# Mutating an antibody against an Abyssibacter Hpt domain

The surface that this antibody Fv covered on the Hpt domain-containing protein from Abyssibacter was mostly helical. It combined a hydrophobic patch rich in leucine with a helix whose glycines left room for a close approach, and charged residues lay around its edges.

Target sequence: MNQQPACDLVALQELLGDASVVQEICRLFLSSSSEARAGMEHHAQTGDDRAFAREAHKLKGICGNVQAIRLRGICEELELSSESLPSRWTRLQPALDRELTLVRGLIKSTVGN

Starting antibody: VH: QVQLVQSGAEVKKPGSSVKVSCKASGGSVSFFAISWVRQAPGQGLEWMGWISSMYGAINYAQKFQGRVIITADESSNTAYMELNSLKSEDTAVYYCAKPYPVFVPDEDFLLLLPSSIWGQGTMVTVSS VL: DIVLTQTPLSLPVSLGDQASISCRSSQSLLYSDGNNYLHWYLQKPGQSPKLLIYKASNRASGVPDRFSGSGSGTDFTLKISRVEAEDLGVYFCSQTLRPDSVTFGAGTKLELK

Predicted starting complex, target first:
Amino acid sequence: MNQQPACDLVALQELLGDASVVQEICRLFLSSSSEARAGMEHHAQTGDDRAFAREAHKLKGICGNVQAIRLRGICEELELSSESLPSRWTRLQPALDRELTLVRGLIKSTVGN
Amino acid sequence: QVQLVQSGAEVKKPGSSVKVSCKASGGSVSFFAISWVRQAPGQGLEWMGWISSMYGAINYAQKFQGRVIITADESSNTAYMELNSLKSEDTAVYYCAKPYPVFVPDEDFLLLLPSSIWGQGTMVTVSS
Amino acid sequence: DIVLTQTPLSLPVSLGDQASISCRSSQSLLYSDGNNYLHWYLQKPGQSPKLLIYKASNRASGVPDRFSGSGSGTDFTLKISRVEAEDLGVYFCSQTLRPDSVTFGAGTKLELK
């Protein structure tokens, strides 16, 4: 079991020193992760491996913005694995969705309301 | 808090090379970026390049392409800038700094946000 | 490369004065996210540069509210509403619109009359 948090927004706040910038990055994560996740689902259904890999690449990148290292690793494997798209999607989708839910939950609590 | 501590001053002859180190503490060079900026005496600031191991990104300013090598070593938590074929106009204070790269998914590239985290500077004097 | 032109190059002031420093860019610094990637630094003698303003108008952490940044596109201004002794030094504008091309203005020296 990985002992690191799902993402490290405290470290991000220390790096940037401005809560409004952190909130901008968090809002980008929430909107972009929803789009990328929906895109991955669509392209897995149509068998478009290249488009699927592009969506996984986008999600991987925005995980770096919030330092979501475990989720980023899952995205990287979805992007780069030599395993067939149906096989790797079936194998990795449960972990992707679990980690994405954790990261989005933390980020939503940071953005507030 | 991340801190950046640079190697000491150096005096070099034209045609030689210099390698300036930038040791990080309070964080890992594996997870943040290091940028290099120089300032000749009485002159302004000049960007040389940056590296991010997390994003697998290295960018060099066009002026220094082919003469500068920027690296990061996780085991020593240290970034390096090597400048080759030194000339007298390379006399400057060399700074490392910690920008914050932001991945922009619609454009598939990184934007840089600045920060206040800078090394103390390393004076490199090139004289014959 | 994007050229940044600062004016004036030297700005003599008395303590308590308002000061205004201009930075004009050879190209628009407005990115498609609606932000201008123009930043301001202060460098005191013998010190590393210190970030004051990022993305045209956002004060960095710990920067007093007498500093304000404004502008968009190609024309940007840094204002100091009431100059104090610790504000003396050289001010640089910088742009980070592209990750492979970072540039600085030549600097504006804020000094006592």
């Amino acid at each position: 079991m990985n002992q690191q948090p799902a993402c490290d927004l405290v470290a991000l706040q220390e790096l940037l020193g401005d809560a409004s910038v952190v909130q901008e990055i968090c809002r980008l994560f929430l909107s972009s992760s929803s789009e990328a996740r929906a895109g991955m689902e669509h392209h897995a259904q149509t068998g478009d491996d290249r488009a699927f890999a592009r969506e996984a690449h986008k999600l991987k990148g925005i995980c770096g913005n919030v330092q979501a290292i475990r989720l980023r690793g899952i995205c990287e494997e979805l992007e780069l694995s030599s395993e067939s798209l149906p096989s790797r999607w079936t194998r990795l989708q449960p972990a992707l969705d679990r980690e994405l839910t954790l990261v989005r939950g933390l980020i939503k609590s940071t953005v507030g309301n | 808090q991340v801190q950046l501590v640079q190697s000491g001053a150096e005096v070099k002859k034209p045609g030689s090379s210099v390698k300036v180190s930038c040791k990080a503490s309070g964080g890992s060079v594996s997870f943040f970026a290091i940028s290099w900026v120089r300032q000749a005496p009485g002159q302004g600031l000049e960007w040389m390049g940056w590296i991010s191991s997390m994003y697998g990104a290295i960018n060099y300013a066009q002026k220094f392409q082919g003469r500068v090598i920027i690296t990061a070593d996780e085991s020593s938590n240290t970034a390096y800038m090597e400048l080759n074929s030194l000339k007298s106009e390379d006399t400057a204070v060399y700074y490392c700094a910690k920008p914050y790269p932001v991945f922009v998914p619609d454009e598939d590239f990184l934007l840089l946000l600045p920060s206040s985290i800078w090394g103390q500077g390393t004076m490199v004097t090139v004289s014959s | 490369d994007i050229v940044l032109t600062q004016t004036p190059l030297s700005l003599p002031v008395s303590l308590g004065d308002q000061a205004s420093i201009s930075c004009r860019s050879s190209q628009s610094l407005l990115y498609s996210d609606g932000n201008n990637y123009l930043h301001w630094y202060l460098q005191k003698p013998g010190q590393s540069p210190k970030l004051l303003i990022y993305k045209a108008s956002n004060r960095a952490s710990g920067v007093p509210d007498r500093f304000s940044g404004s502008g968009s596109g190609t024309d940007f201004t840094l204002k100091i509403s009431r100059v104090e002794a610790e504000d003396l030094g050289v001010y640089f504008c910088s742009q980070t619109l592209r990750p492979d091309s970072v540039t600085f203005g030549a600097g504006t020296k804020l000094e006592l009359k």

The prefixes H: and L: mark the antibody's heavy and light chains, and residues without a prefix belong to the target. Numbering runs sequentially along each chain and follows no antibody scheme. All structures and outcomes here were computed predictions, and none was measured in a laboratory.

At the start, the third heavy-chain loop, CDR-H3, reached from L12, L15 and L16 across to K58, G61 and N65. CDR-H2 lay against G64 and R72, while the light chain met D18, V21 and E24. Each round mutated the best design so far, called the parent, and was judged against it.

## Round 1: H:F103S/L:N35T

H:F103 in CDR-H3 rested against K58 and G61, with its backbone hydrogen-bonded to N65, while L:N35 in CDR-L1 only grazed E24. The predicted effect was strongly negative, and the antibody could no longer be placed reliably. Losing the broad ring over G61 was a plausible cause, although neither mutation was tested alone.

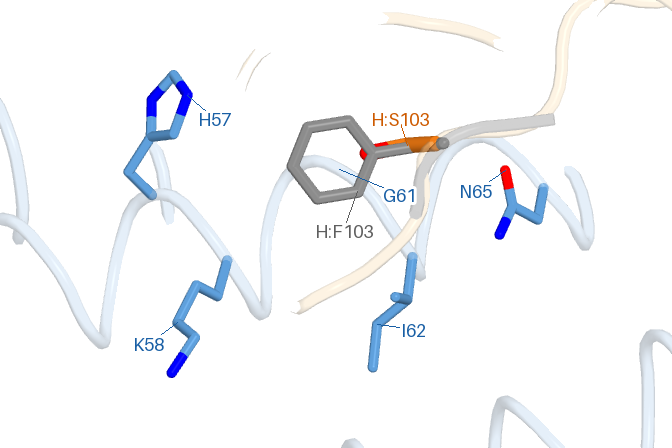
H:F103S is shown near K58, G61 and N65, with the old side chain in gray, the new one in orange and target residues in blue. In every panel, a dashed line is a polar contact in that particular model; the text follows the consensus of the predictions, so the two can differ.

## Round 2: H:Y55Q/H:P105D

H:Y55 in CDR-H2 lay on G64 and formed hydrogen bonds with G64 and N65. H:P105 in CDR-H3 nestled among L28, K58 and I62. This variant was far inferior by the score, and its binding geometry was uncertain. Removing a ring and putting a charge into a largely nonpolar site could each have contributed.

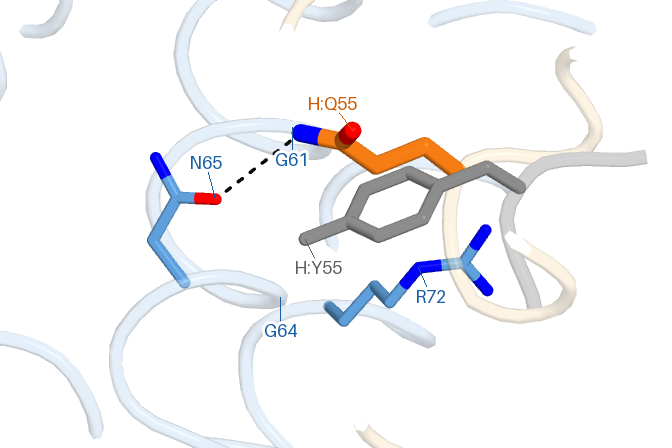
H:Y55Q is shown with G61, G64, N65 and R72.

## Round 3: H:F103P/H:L113I

Proline replaced the H:F103 ring over K58 and G61, and isoleucine replaced H:L113, a CDR-H3 residue touching L16. The pair had a large negative predicted effect and gave no dependable pose. Proline restricts the backbone and lacks an amide hydrogen, so it may have disturbed the segment bonded to N65.

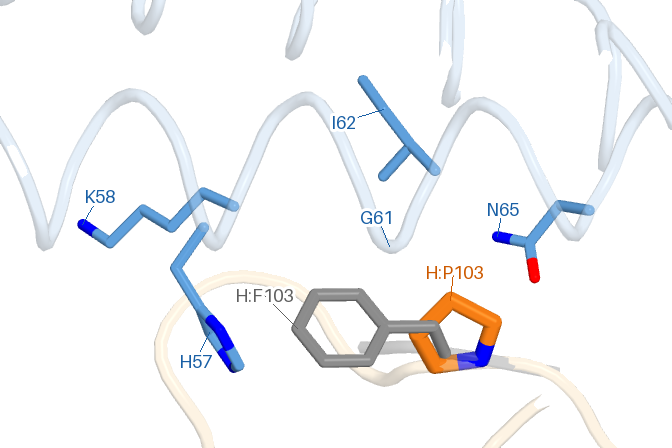
H:F103P is laid onto the parent's pose beside K58, G61 and N65.

## Round 4: H:F103V/H:P105T

Both original residues touched K58, with H:F103 also covering G61 and H:P105 meeting L28 and I62. By the score, the double mutant was much inferior, and its placement was unresolved. Valine has less reach than phenylalanine, and threonine lacks proline's rigidity, so the loop may have lost both contact surface and shape.

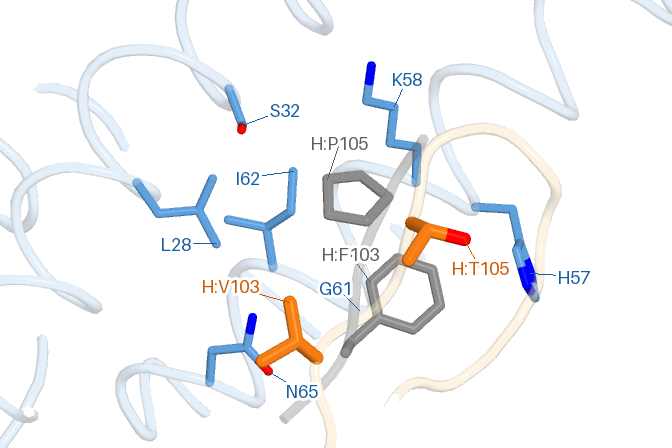
H:F103V/H:P105T is shown among L28, K58, G61 and I62.

## Round 5: H:S115F

H:S115, near the end of CDR-H3, made only marginal contact with L15. The predicted effect of phenylalanine was positive, and this variant became the parent. The new ring found no consistent partner on the target, so direct contacts did not explain the gain. An influence on the loop's conformation was one possibility.

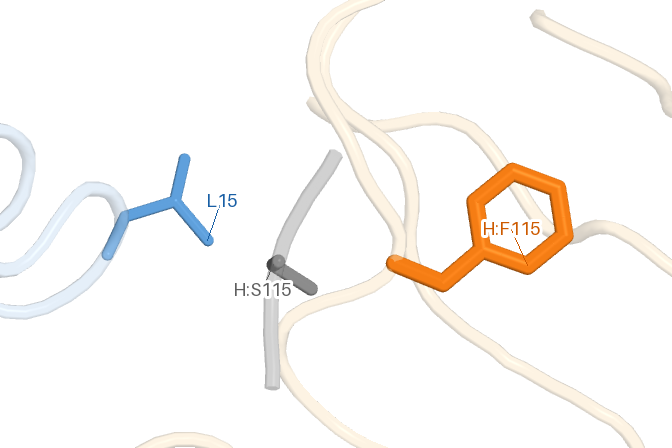
H:S115F is shown with L15.

## Round 6: H:Y55M/H:Y100P

In the new parent, H:Y55 covered G61 and G64 and hydrogen-bonded to N65. H:Y100 in CDR-H3 leaned on L12, L15 and L16 while bonding to the N65 backbone. Replacing both was far inferior by the score and left no trustworthy model of the complex. The loss of either ring, or a backbone strained by proline, could have been responsible.

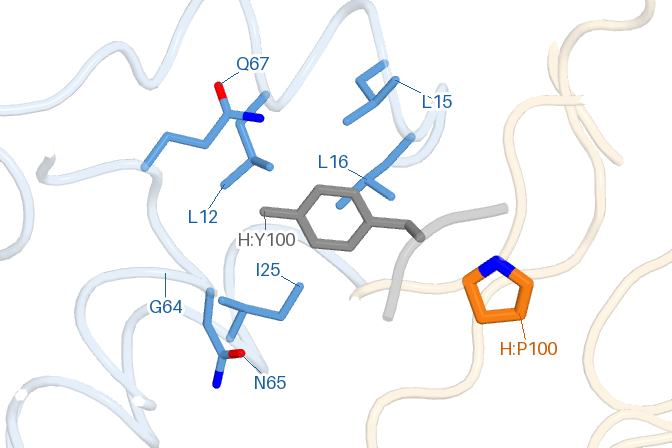
H:Y100P is overlaid on the parent's pose near L12, L15, L16 and N65.

## Round 7: H:F115S/H:S116G

This round restored serine at H:115 and put glycine next to it, at positions where the parent had no stable target contact. The predicted effect was sharply negative, with no reliable docking. Since the variant differed from the starting antibody only by H:S116G, added flexibility at the base of CDR-H3 was a reasonable suspect.

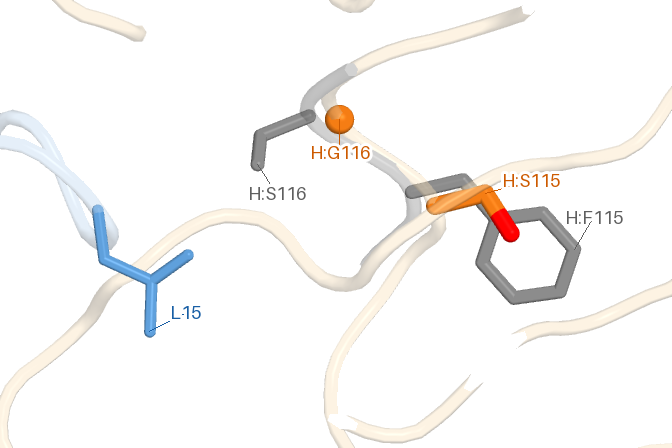
H:F115S/H:S116G is superimposed on the parent's pose near L15.

## Round 8: H:P101H/H:L113F/H:S116Y

Three CDR-H3 positions received aromatic side chains. H:P101 had lightly touched N65, H:L113 had brushed L16 and V21, and H:S116 had lacked a regular partner. The combination proved markedly inferior by the score.

H:F113 pressed against L16 and V21, while H:H101 and H:Y116 only skimmed N65 and L15, respectively. Elsewhere, L:Y54 lost its packing against D18 and V21, and H:D106 moved away from the similarly charged E35. The added bulk may have gained local contact at the expense of the light chain's fit.

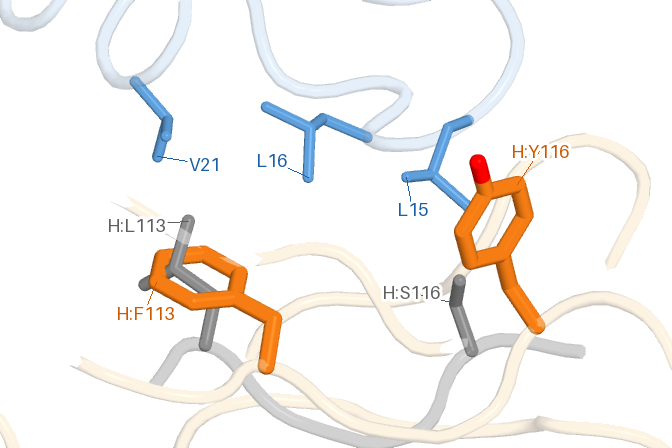
H:L113F/H:S116Y is shown beside L15, L16 and V21.

## Round 9: H:Y100H

Histidine replaced the tyrosine that linked L12, L15 and L16 to the N65 backbone. The predicted effect was negative. H:H100 kept only the L15 contact, suggesting that a shorter, more polar ring could not both cover the leucines and reach N65.

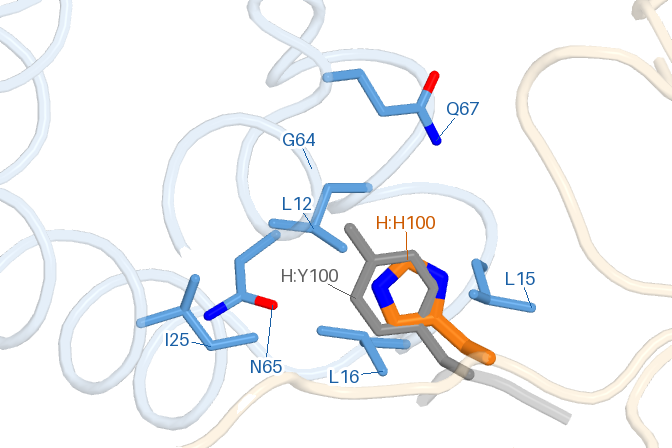
H:Y100H is shown with L12, L15, L16 and N65.

## Round 10: H:F103Q/L:N58Q

Glutamine replaced both H:F103, which lay over K58 and G61, and L:N58, a CDR-L2 residue at the fringe of D18. The result was greatly inferior by the score, and no convincing pose emerged. A flexible polar chain was probably a poor substitute for the flat ring, though the light-chain mutation could have shared the blame.

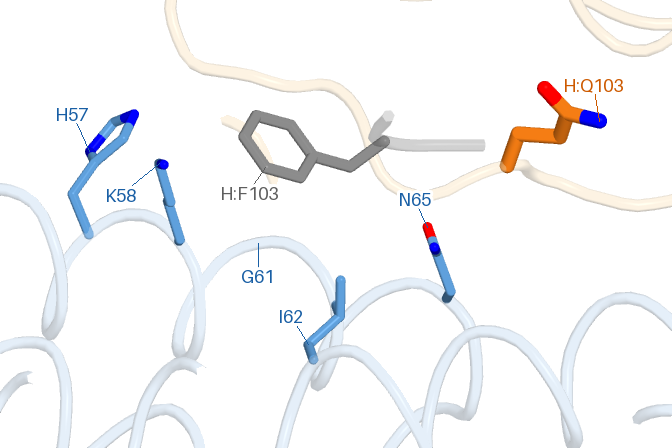
H:F103Q is laid onto the parent's pose next to K58, G61 and N65.

## Round 11: H:Y55L

H:Y55, which spanned G61 and G64 and bonded to N65, was changed to leucine. The mutant was inferior by the score.

Leucine retained only the G64 contact. H:M54 lost its packing against R72, and H:P105 parted from L28 and K58. New contacts from H:F31 to Q67, H:K98 to the L15 backbone and H:Y100 to I25 evidently did not compensate. A branched side chain may have fitted the flat glycine surface less well than a ring, shifting the wider interface.

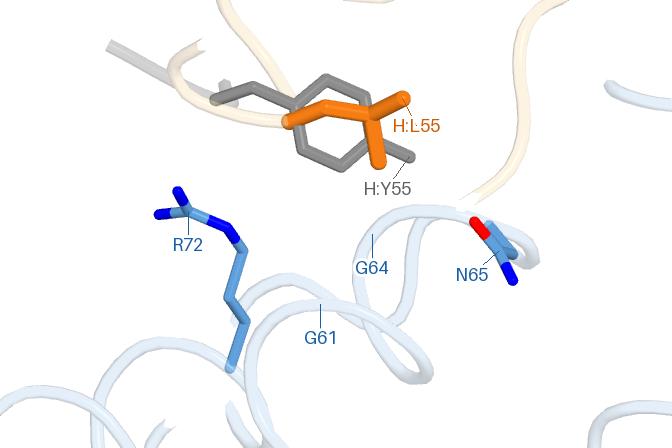
H:Y55L is shown against G61, G64, N65 and R72.

## Round 12: H:Y55F/H:F103Y/H:F109R

H:Y55, beside G61, G64 and N65, lost its hydroxyl, while H:F103, over K58 and G61, acquired one. Arginine replaced H:F109, a CDR-H3 residue with no persistent target contact. Together they had a positive predicted effect, and all three were carried forward.

H:F55 stayed on G64 without the hydrogen bonds to N65, H:Y103 preserved the old contacts, and H:R109 did not engage the target consistently. Elsewhere, H:V2 met L15, H:K98 bonded to the L15 backbone, and H:V102 reached I25. No single mutation could be credited, but the result suggested that the ring at H:55 mattered more than its hydroxyl.

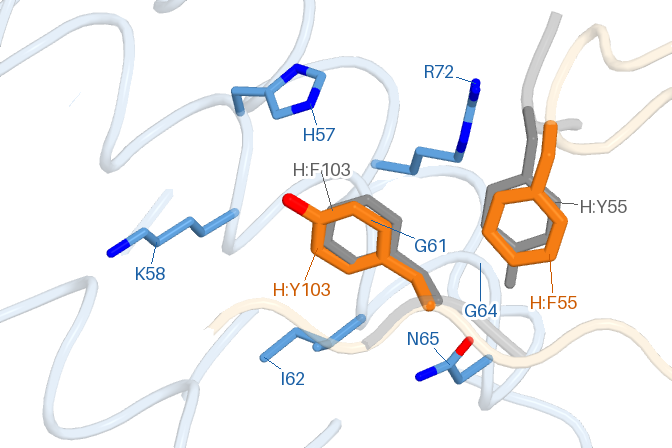
H:Y55F/H:F103Y is shown along K58, G61, G64 and N65.

## Round 13: H:S116D/L:Y54H

H:S116 had no lasting contact with the target. The framework residue L:Y54 lay against D18 and V21 and hydrogen-bonded to D18 and S20. The variant was superior by the score and became the parent.

L:H54 kept only a hydrogen bond to D18, H:D116 grazed L15 and L16, and H:V2 left L15. These sparser contacts did not account for the improvement, and the two mutations' contributions could not be separated.

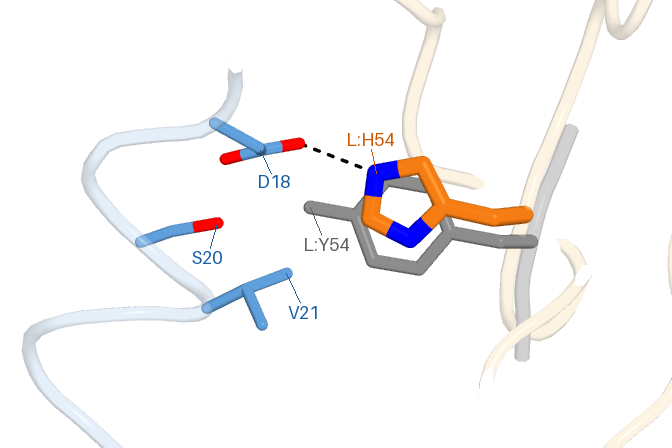
L:Y54H is shown with D18, S20 and V21.

## Round 14: H:M54F/H:Y100L

H:M54 in CDR-H2 touched G64, I69 and R72, and its backbone bonded to R72. H:Y100 by now contacted I25 as well as the leucines and N65. The predicted effect was strongly negative.

H:F54 kept the packing but lost the hydrogen bond, H:L100 reached only L15 and L16, and H:F55 slipped off G61, which it had covered in the parent. Hydrophobic character alone seemed insufficient where the original residues also supplied hydrogen bonds.

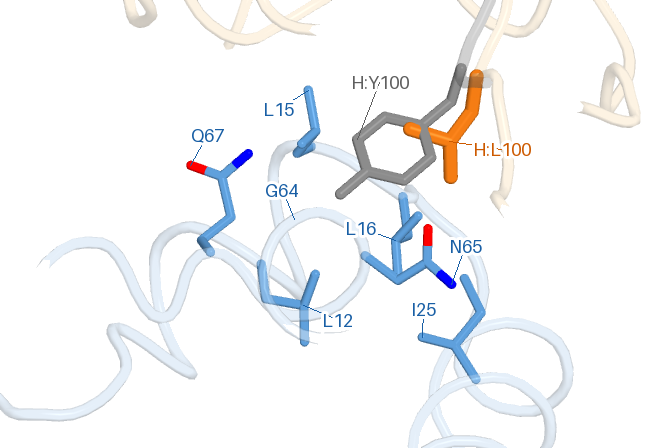
H:Y100L is shown among L12, L15, L16, I25 and N65.

## Round 15: L:K55N

L:K55 in CDR-L2 formed a salt bridge with E24. Changing it to asparagine had an essentially neutral predicted effect, and the parent was retained. L:N55 made no regular target contact, so the bridge apparently contributed little, as is common when water competes for charges at an interface's edge.

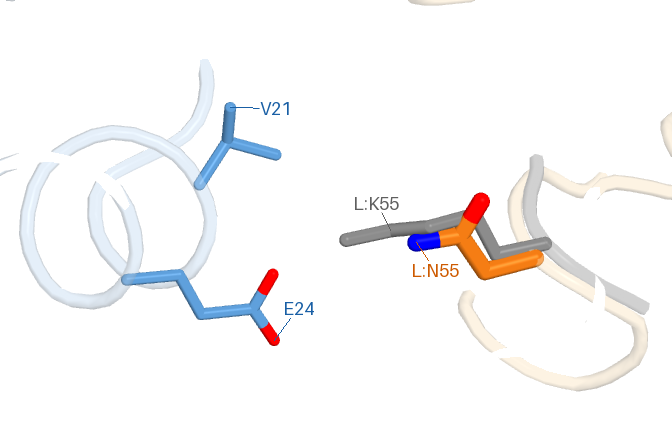
L:K55N is shown near V21 and E24.

## Round 16: H:F55L/H:Y100H/H:P101H

H:F55 covered G61 and G64, H:Y100 joined the hydrophobic patch to N65, and H:P101 just reached N65. By the score, the triple mutant was far inferior.

H:L55 merely brushed R72, H:H100 held only L15 and L16, and H:H101 remained marginal at N65. The salt bridge from L:K55 to E24 also disappeared. The losses at H:55 and H:100 echoed the earlier single mutants and probably added together.

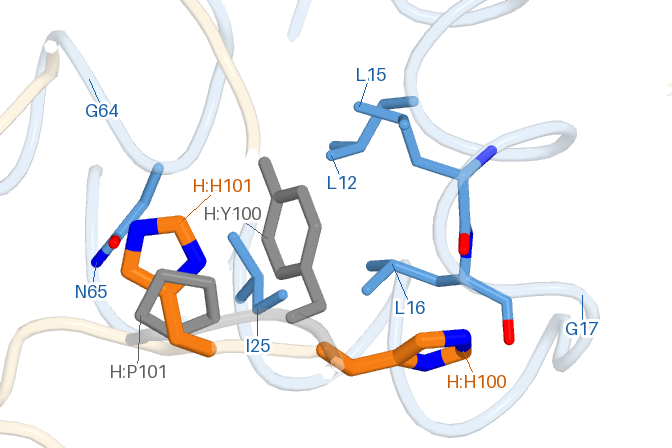
H:Y100H/H:P101H is shown with L12, L15, L16, I25 and N65.

## Round 17: H:P105E

Glutamate replaced the proline tucked against L28, K58 and I62. Its predicted effect was large and negative.

H:E105 kept the K58 contact and hydrogen-bonded to S32, but it left L28 and I62 and approached the acidic E35, from which H:D106 withdrew. H:V102 lost I25, and L:D33 came close to another acid, E24. Lost nonpolar packing and charge repulsion likely outweighed the new hydrogen bond.

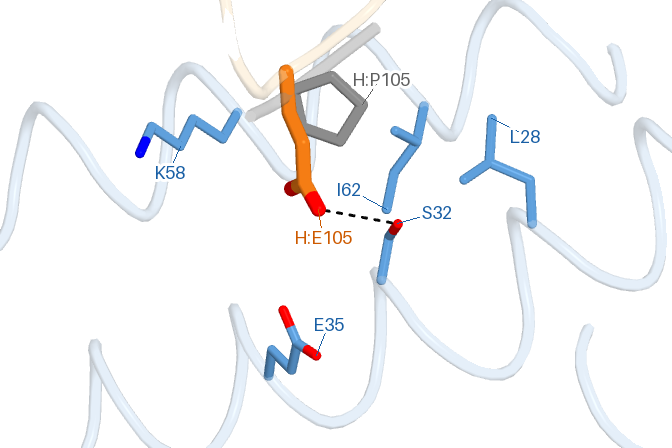
H:P105E is shown amid L28, S32, E35, K58 and I62.

## The resulting antibody

The best design came from round 13 and carried H:Y55F/H:F103Y/H:F109R/H:S115F/H:S116D/L:Y54H. It was far superior to the starting antibody by the score, and its interface was predicted with confidence.

Final sequence: VH: QVQLVQSGAEVKKPGSSVKVSCKASGGSVSFFAISWVRQAPGQGLEWMGWISSMFGAINYAQKFQGRVIITADESSNTAYMELNSLKSEDTAVYYCAKPYPVYVPDEDRLLLLPFDIWGQGTMVTVSS VL: DIVLTQTPLSLPVSLGDQASISCRSSQSLLYSDGNNYLHWYLQKPGQSPKLLIHKASNRASGVPDRFSGSGSGTDFTLKISRVEAEDLGVYFCSQTLRPDSVTFGAGTKLELK

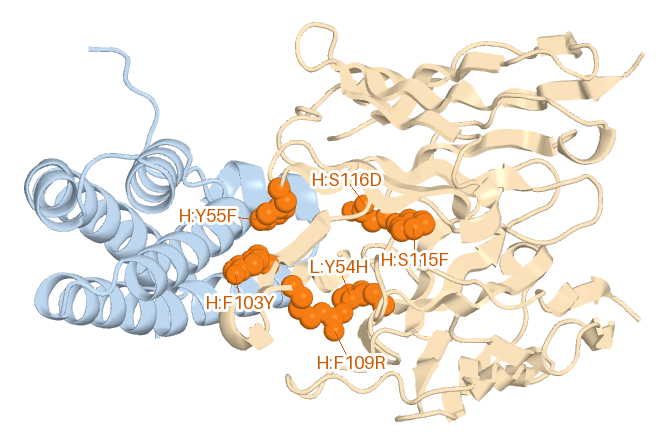
The whole final complex is shown with the target in pale blue, the antibody in pale orange and side chains that differ from the start as orange spheres.

## What this target wants from a binder

The predictions favored an interface carried by CDR-H3 and CDR-H2. At H:100 they preferred tyrosine, which covered L12, L15, L16 and I25 while reaching the N65 backbone. Over G61 and G64 they favored flat rings, with phenylalanine or tyrosine at H:55 and H:103, although H:103 was never mutated alone. At H:105 they favored compact, nonpolar proline against L28, K58 and I62. H:M54 added contact with G64, I69 and R72.

The periphery allowed more freedom. Phenylalanine was favored over serine at H:115, histidine was accommodated at L:54, and the L:K55 salt bridge appeared dispensable. The predictions argued against smaller or nonaromatic replacements for the central rings, against an acid at H:105 near E35 and, more tentatively, against glycine at the base of CDR-H3.